Designing a minibinder for a bacterial GAF domain

A leucine at the very end of the target chain offers a binder both a backbone to pair with and a hydrophobic side chain to enclose. It belongs to a GAF domain-containing protein from Pseudomonadota.

Target sequence: MTPERGLAVRGPRSLLRQIREVMAGGGPAQGRLDMVVRIIAGSMVAEVCSIYLRRATGEMELFATEGLRPDAVHVTRLKAGEGLVGEIVRLGRPLNLSEAPLHPSFSYRPETGEDPFHAFLGVPL

Starting binder: QFLFSSEEEEEEEEEEEEEERIFRNGDALLVYQGRFEDVEEYREAARMLLRVADEFRRELRRLRNQ

Predicted complex (target, then binder):
Amino acid sequence: MTPERGLAVRGPRSLLRQIREVMAGGGPAQGRLDMVVRIIAGSMVAEVCSIYLRRATGEMELFATEGLRPDAVHVTRLKAGEGLVGEIVRLGRPLNLSEAPLHPSFSYRPETGEDPFHAFLGVPL
Amino acid sequence: QFLFSSEEEEEEEEEEEEEERIFRNGDALLVYQGRFEDVEEYREAARMLLRVADEFRRELRRLRNQ
Repeated sequence: MTPERGLAVRGPRSLLRQIREVMAGGGPAQGRLDMVVRIIAGSMVAEVCSIYLRRATGEMELFATEGLRPDAVHVTRLKAGEGLVGEIVRLGRPLNLSEAPLHPSFSYRPETGEDPFHAFLGVPL
Repeated sequence: QFLFSSEEEEEEEEEEEEEERIFRNGDALLVYQGRFEDVEEYREAARMLLRVADEFRRELRRLRNQ
């Protein structure tokens, strides 16, 4: 493979620059976050990348995804302390699990289509 | 009374304001999932995601402080 355009742009720096540019751009949050999850999933050879946002009710809502079912966006919600998502928010630190369904806080959400994906890495932003 | 805006324009502005409020006032979580049958492949992805999350966190903080 031949290096192309800016030999250093293919690594992590290029990914982070793309994300920064998308987030700094104008436009609705929905469109920006949709693009971010697509960029991350495509660049990291990820099967799934998602962003959850906390609603005024305190629930974490699936706001953007690449890899889960689009029908789950703005539908899947997890209460405070519920599921791995609620657990991360409660503790304020990441969860890194090779077998997510074995975790005591795991809360299965069939509408997302997440069954095949055993590994879970969630990072609070 | 303001009557010059179209109803479509007002609805779009209200959606954008609600989305930006969620951005500014809510917690966010970045989630990465997969099958990852190779432990080293999984660990490399996790390291990269943590770096991505750091940059994303900084950008969200900047937007929240506007």

All structures here, and all verdicts on whether binding rises, falls or holds, come from computation rather than measurement. The 66-residue binder lays a strand between target strands and adds contacts from two helices. Each step mutates the incumbent, the best design so far. Residues are the binder's unless marked as the target's.

1. What is the net effect on binding of glutamine in place of Leu29 and tyrosine in place of both Gln33 and Arg62? Prediction: A large loss. The binder can no longer be placed reliably. Strand residue Leu29 normally sits against target Val85 and Ile88, a greasy patch that probably suits glutamine poorly, though Gln33's hydrogen bond to target Glu114 may also matter.

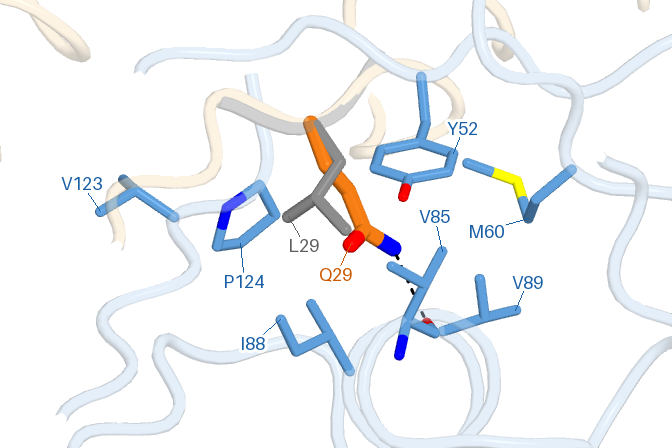
Glutamine (orange) in place of Leu29 (gray), with target residues including Val85 and Ile88 in blue. The close-ups each come from a single predicted structure, whose polar contacts are dashed; the description keeps to bonds found in a majority of the models.

2. Is binding gained or reduced with arginine in place of Glu15, leucine in place of Ala28 and phenylalanine in place of Leu49? Prediction: Gained, making this the incumbent. On the strand, Leu28 reaches beyond target Leu125 to Ile51 and Leu53. On the second helix, Phe49 adds target Ile40 and Val123. Position 15 makes no lasting contact, so fuller hydrophobic packing is the likely cause.

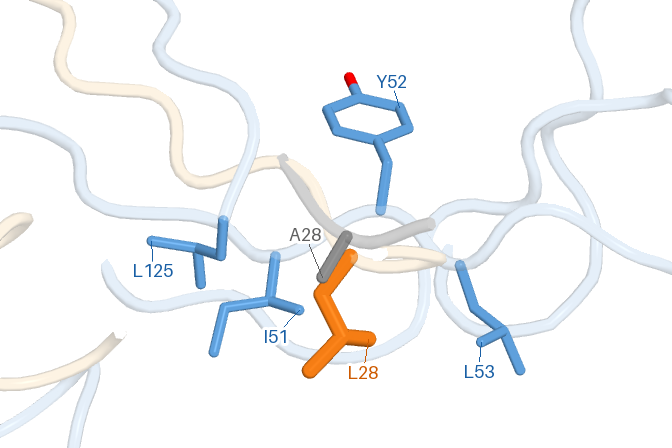
Leucine in place of Ala28, with target Ile51, Leu53 and Leu125.

3. Does the variant with methionine in place of Leu28, alanine in place of Glu55 and phenylalanine in place of Glu59 bind less or more avidly? Prediction: About equally; the incumbent stays. Met28 trades target Leu53 for Leu33, and Ala55 still touches target Leu16. Phe59 reaches target Met23 as Leu63 leaves it, suggesting an even exchange.

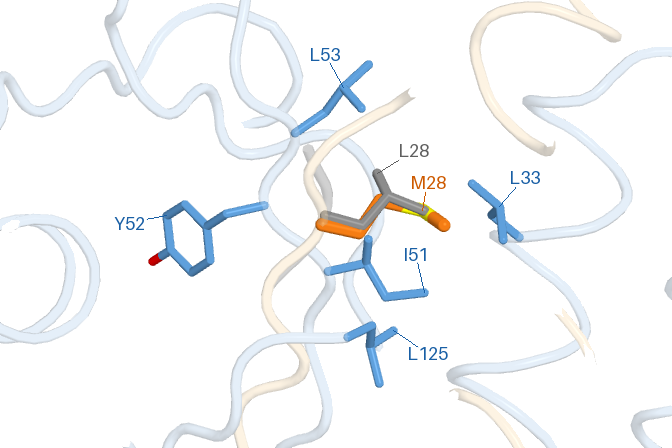
Methionine in place of Leu28, with target Leu33, Ile51 and Leu53.

4. What is the net effect of tyrosine in place of Glu19, phenylalanine in place of Leu29 and isoleucine in place of Glu59? Prediction: Essentially none, so nothing is kept. Phe29 stays on the hydrophobic patch at target Val85 and Ile88. The first helix loses Glu19's salt bridge to target Arg32, perhaps offset by Ile59 reaching target Ile19 and Met23.

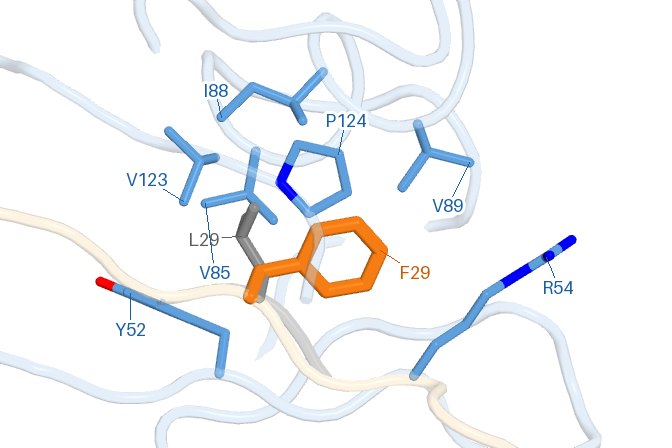
Phenylalanine in place of Leu29, with target Val85, Ile88 and Val89.

5. Is binding gained or reduced with methionine in place of Ala45, tryptophan in place of Phe56 and leucine in place of Arg62? Prediction: Reduced; the incumbent stands. Positions 45 and 62 hardly engage the target. Trp56 adds target Ile19 and Leu33, but contacts elsewhere slip, so its bulk may unsettle the second helix.

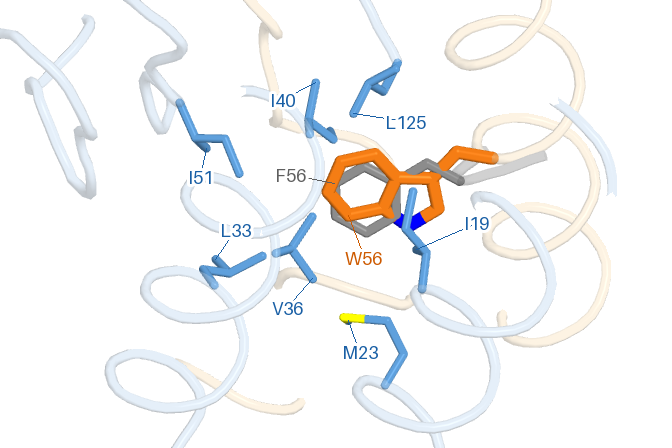
Tryptophan in place of Phe56, with target Ile19, Met23 and Leu33.

6. Is the target bound less or more avidly with aspartate in place of Glu19, alanine in place of Leu28 and arginine in place of Leu30? Prediction: Far less avidly, and the variant is dropped. No dependable bound arrangement emerges. Arginine would plausibly bury a charge where Leu30 meets target Ile40, Ile51 and Leu125, while alanine surrenders Leu28's reach.

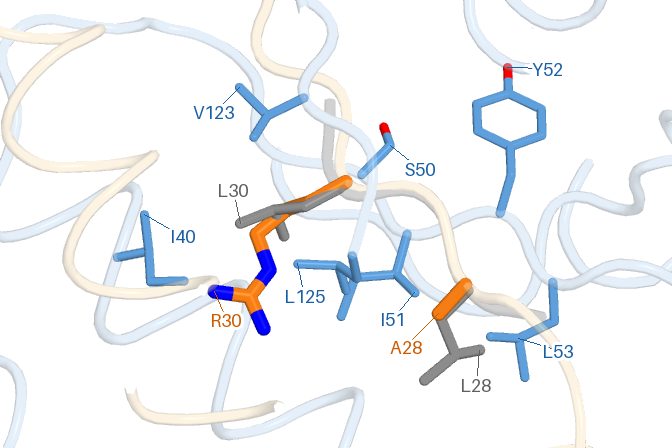
Arginine in place of Leu30 and alanine in place of Leu28, with target Ile40, Ile51 and Leu125.

7. What net change comes with alanine in place of Gly26, asparagine in place of Gln33 and methionine in place of Phe36? Prediction: Little or none; the incumbent remains. Asn33 loses the hydrogen bond to target Glu114 but preserves backbone pairing with target Val48, which may matter more. In the loops, Ala26 only grazes the target and Met36 shifts from target Ala119 to Ser98.

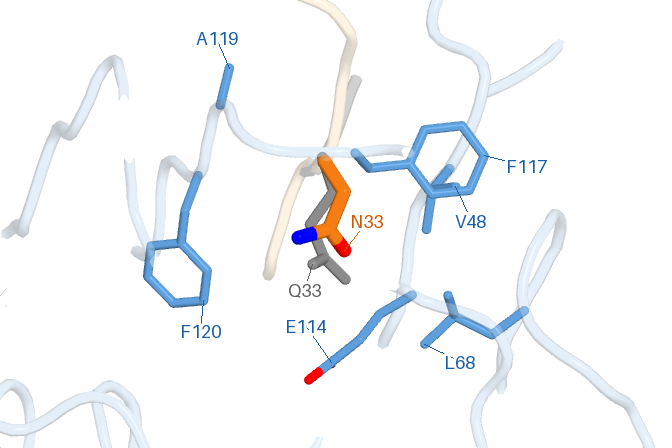
Asparagine in place of Gln33, with target Val48, Glu114 and Phe117.

8. Is binding gained or reduced with serine in place of Glu18, glutamate in place of Leu28 and histidine in place of Tyr42? Prediction: Reduced, so these are discarded. Glu28 brings charge among hydrophobic residues and loses target Ile51. Ser18 forfeits a salt bridge to target Arg55, and His42 leaves target Ala119. Any of these could contribute.

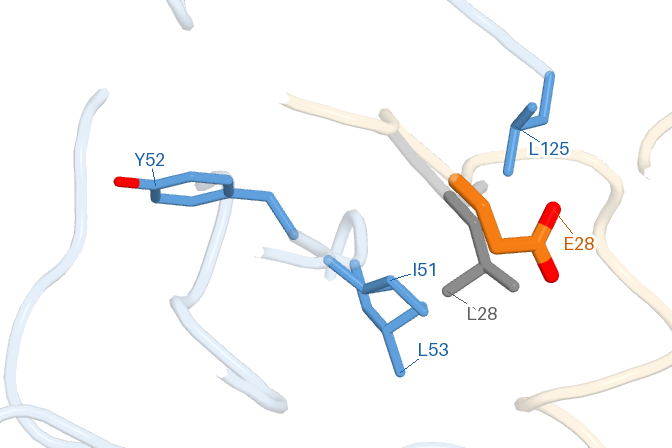
Glutamate in place of Leu28, with target Ile51, Leu53 and Leu125.

9. Does a binder with arginine in place of Glu19, serine in place of Asp27 and glutamate in place of Arg35 hold on less or more avidly? Prediction: About equally, leaving the incumbent unchanged. Salt bridges to target Arg32 and Glu47 disappear, but Arg19 hydrogen-bonds to target His74 and Glu35 to target His118, possibly compensating. Ser27 retains backbone pairing with target Arg54.

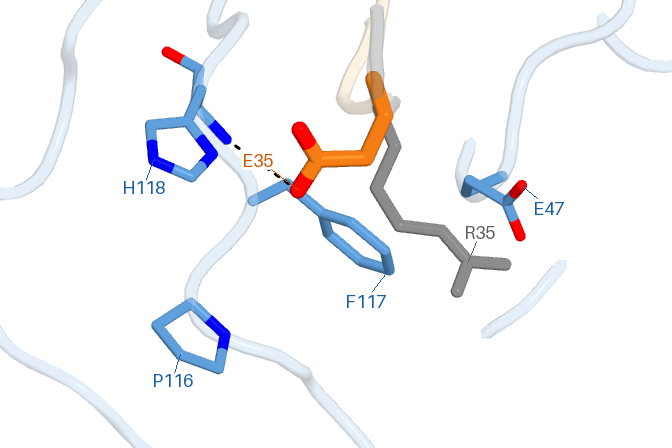
Glutamate in place of Arg35, with target Glu47, Phe117 and His118.

10. What is the net effect of arginine in place of Asp27, tyrosine in place of Arg51 and alanine in place of Leu60? Prediction: A large loss, and none is retained. Loop residue Arg27 sits close to target Arg54, where like charges probably repel. Ala60 nearly loses touch with target Leu125, while Tyr51 adds target Leu16.

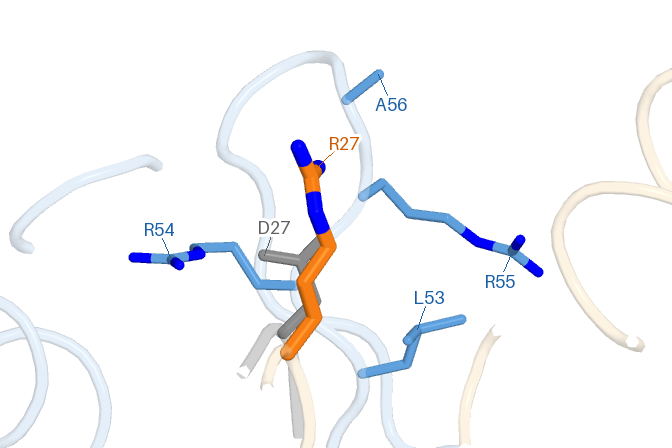
Arginine in place of Asp27, with target Arg54 and Arg55.

11. Is binding gained or reduced with glutamine in place of Ile22, asparagine in place of Asp27 and lysine in place of Leu60? Prediction: Reduced; the incumbent holds. Gln22 loses target Phe63, and Lys60 puts a charge beside target Leu125, albeit with a hydrogen bond to its backbone. Asn27 keeps the old contacts, so lost hydrophobic character seems the likelier cause.

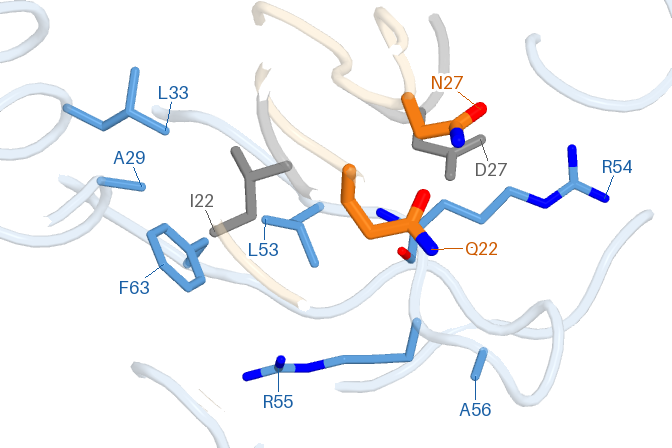
Asparagine in place of Asp27 and glutamine in place of Ile22, with target Leu53, Arg54 and Phe63.

12. Is binding less or more avid with serine in place of Asp27, proline in place of Ala53 and aspartate in place of Leu63? Prediction: Far less avid, so the variant is set aside. Pro53 still touches target Val123, but proline lacks a backbone amide hydrogen and may distort the second helix. Asp63 largely gives up target Met23. Ser27, tolerated in step 9, is less suspect.

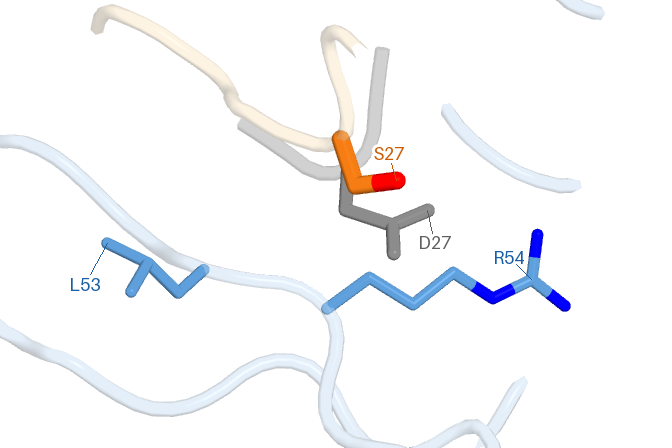
Serine in place of Asp27, with target Leu53 and Arg54.

13. What net effect follows from serine in place of Ala46, tyrosine in place of Leu50 and leucine in place of Phe56? Prediction: A net gain, giving a new incumbent. Ser46 and Tyr50 both form hydrogen bonds to target Asn96, a polar partner suited to hydroxyls. Leu56 trades target Ile51 for Ile19 and may fit more easily than a ring. Their contributions cannot be separated.

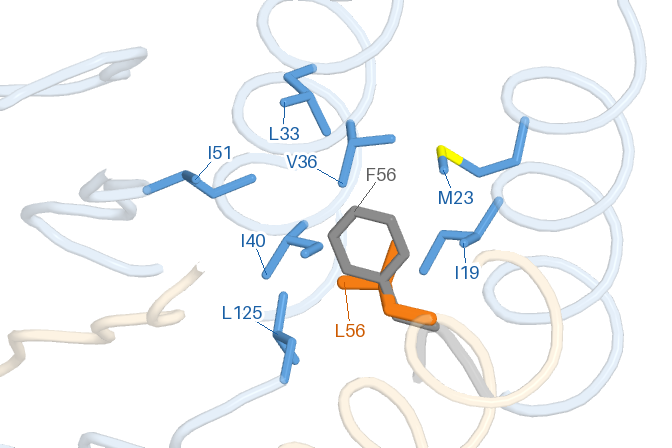
Leucine in place of Phe56, with target Ile19, Met23 and Val36.

14. Is binding gained or reduced with methionine in place of Val31, lysine in place of Val52 and aspartate in place of Glu55? Prediction: Reduced; the incumbent stays. Met31 keeps the same partners. More probably, the cost comes from Lys52's charge against target Leu15 and Ile40, or from the shorter Asp55 losing the salt bridge to target Arg20.

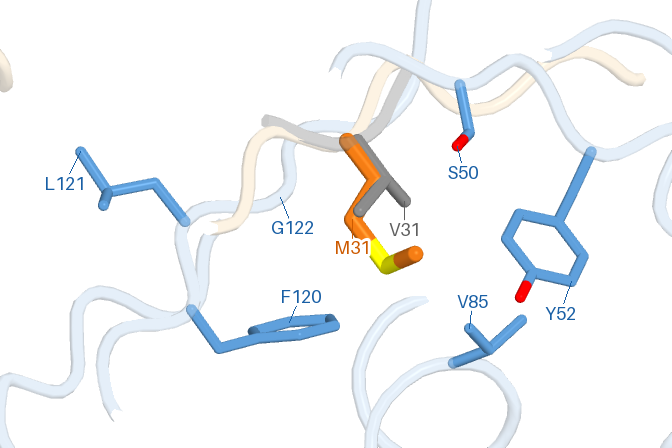
Methionine in place of Val31, with target Tyr52 and Phe120.

15. Does the variant with isoleucine in place of both Phe23 and Val52, and proline in place of Phe36, bind less or more avidly? Prediction: More avidly, and it becomes the incumbent. Ile52 exchanges target Ile19 for Met44, while Pro36 adds target His118 and may stiffen its loop. Ile23 releases target Met23 and Arg32, and the latter pairs with Glu20. No mutation can be credited alone.

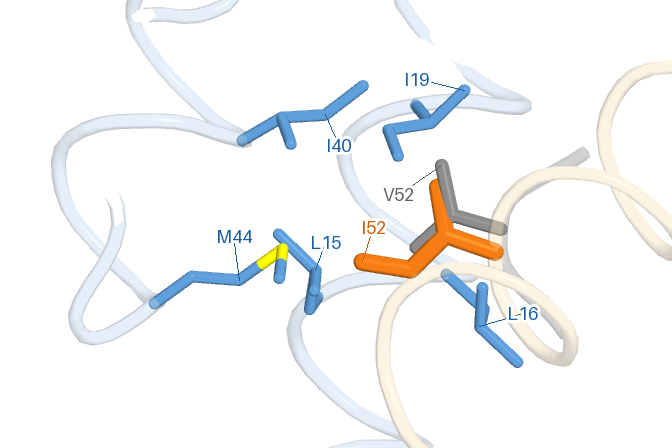
Isoleucine in place of Val52, with target Leu15, Ile40 and Met44.

16. What is the net effect of lysine in place of Glu19, leucine in place of Phe49 and glutamate in place of Leu60? Prediction: A large loss, so the incumbent is kept. Lys19 breaks a salt bridge to target Arg55, Leu49 falls short of target Val123, and Glu60 scarcely meets target Leu125. These losses probably compound.

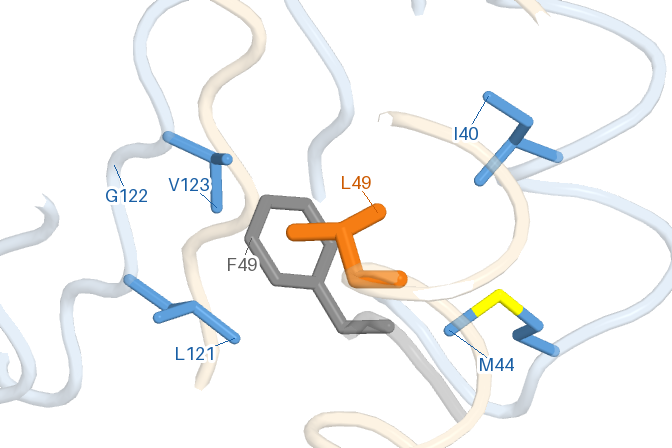
Leucine in place of Phe49, with target Met44, Leu121 and Val123.

The best design carries the mutations of steps 2, 13 and 15 and is predicted to bind far better than the start.

Final binder: QFLFSSEEEEEEEEREEEEERIIRNGDLLLVYQGRPEDVEEYREASRMFYRIADELRRELRRLRNQ

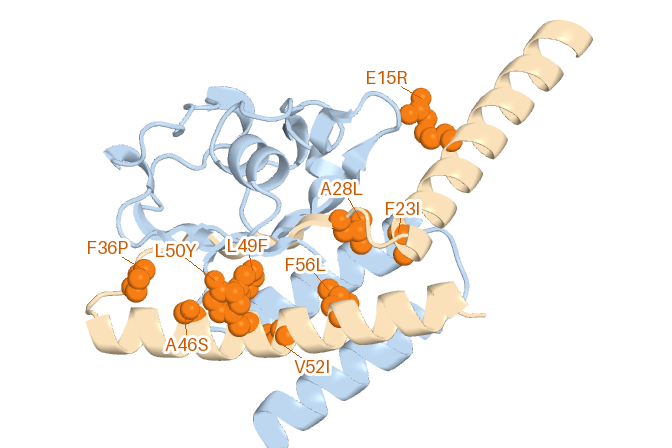
The final complex, with the target pale blue, the binder pale orange and side chains that differ from the start as orange spheres.

What does this target want from a binder? The predictions favor backbone pairing along positions 27 to 34, with hydrophobic side chains at 28 and 30 beside target Leu125 and at 29 against target Val85 and Ile88. On the second helix, they favor phenylalanine at 49, aliphatic residues at 52 and 56, leucine at 60 and hydroxyl-bearing residues at 46 and 50. Of that last pair, only Ser46 still bonds to target Asn96 in the final model. Glutamates complement target Arg20, Arg32 and Arg55, while positions 33 and 35 appear tolerant of other polar residues.

Because mutations come in groups, the cautions are inferences. The predictions disfavor polar or charged residues at 22, 28 to 30, 52 and 60, a positive charge facing target Arg54, tryptophan at 56 and proline within the second helix.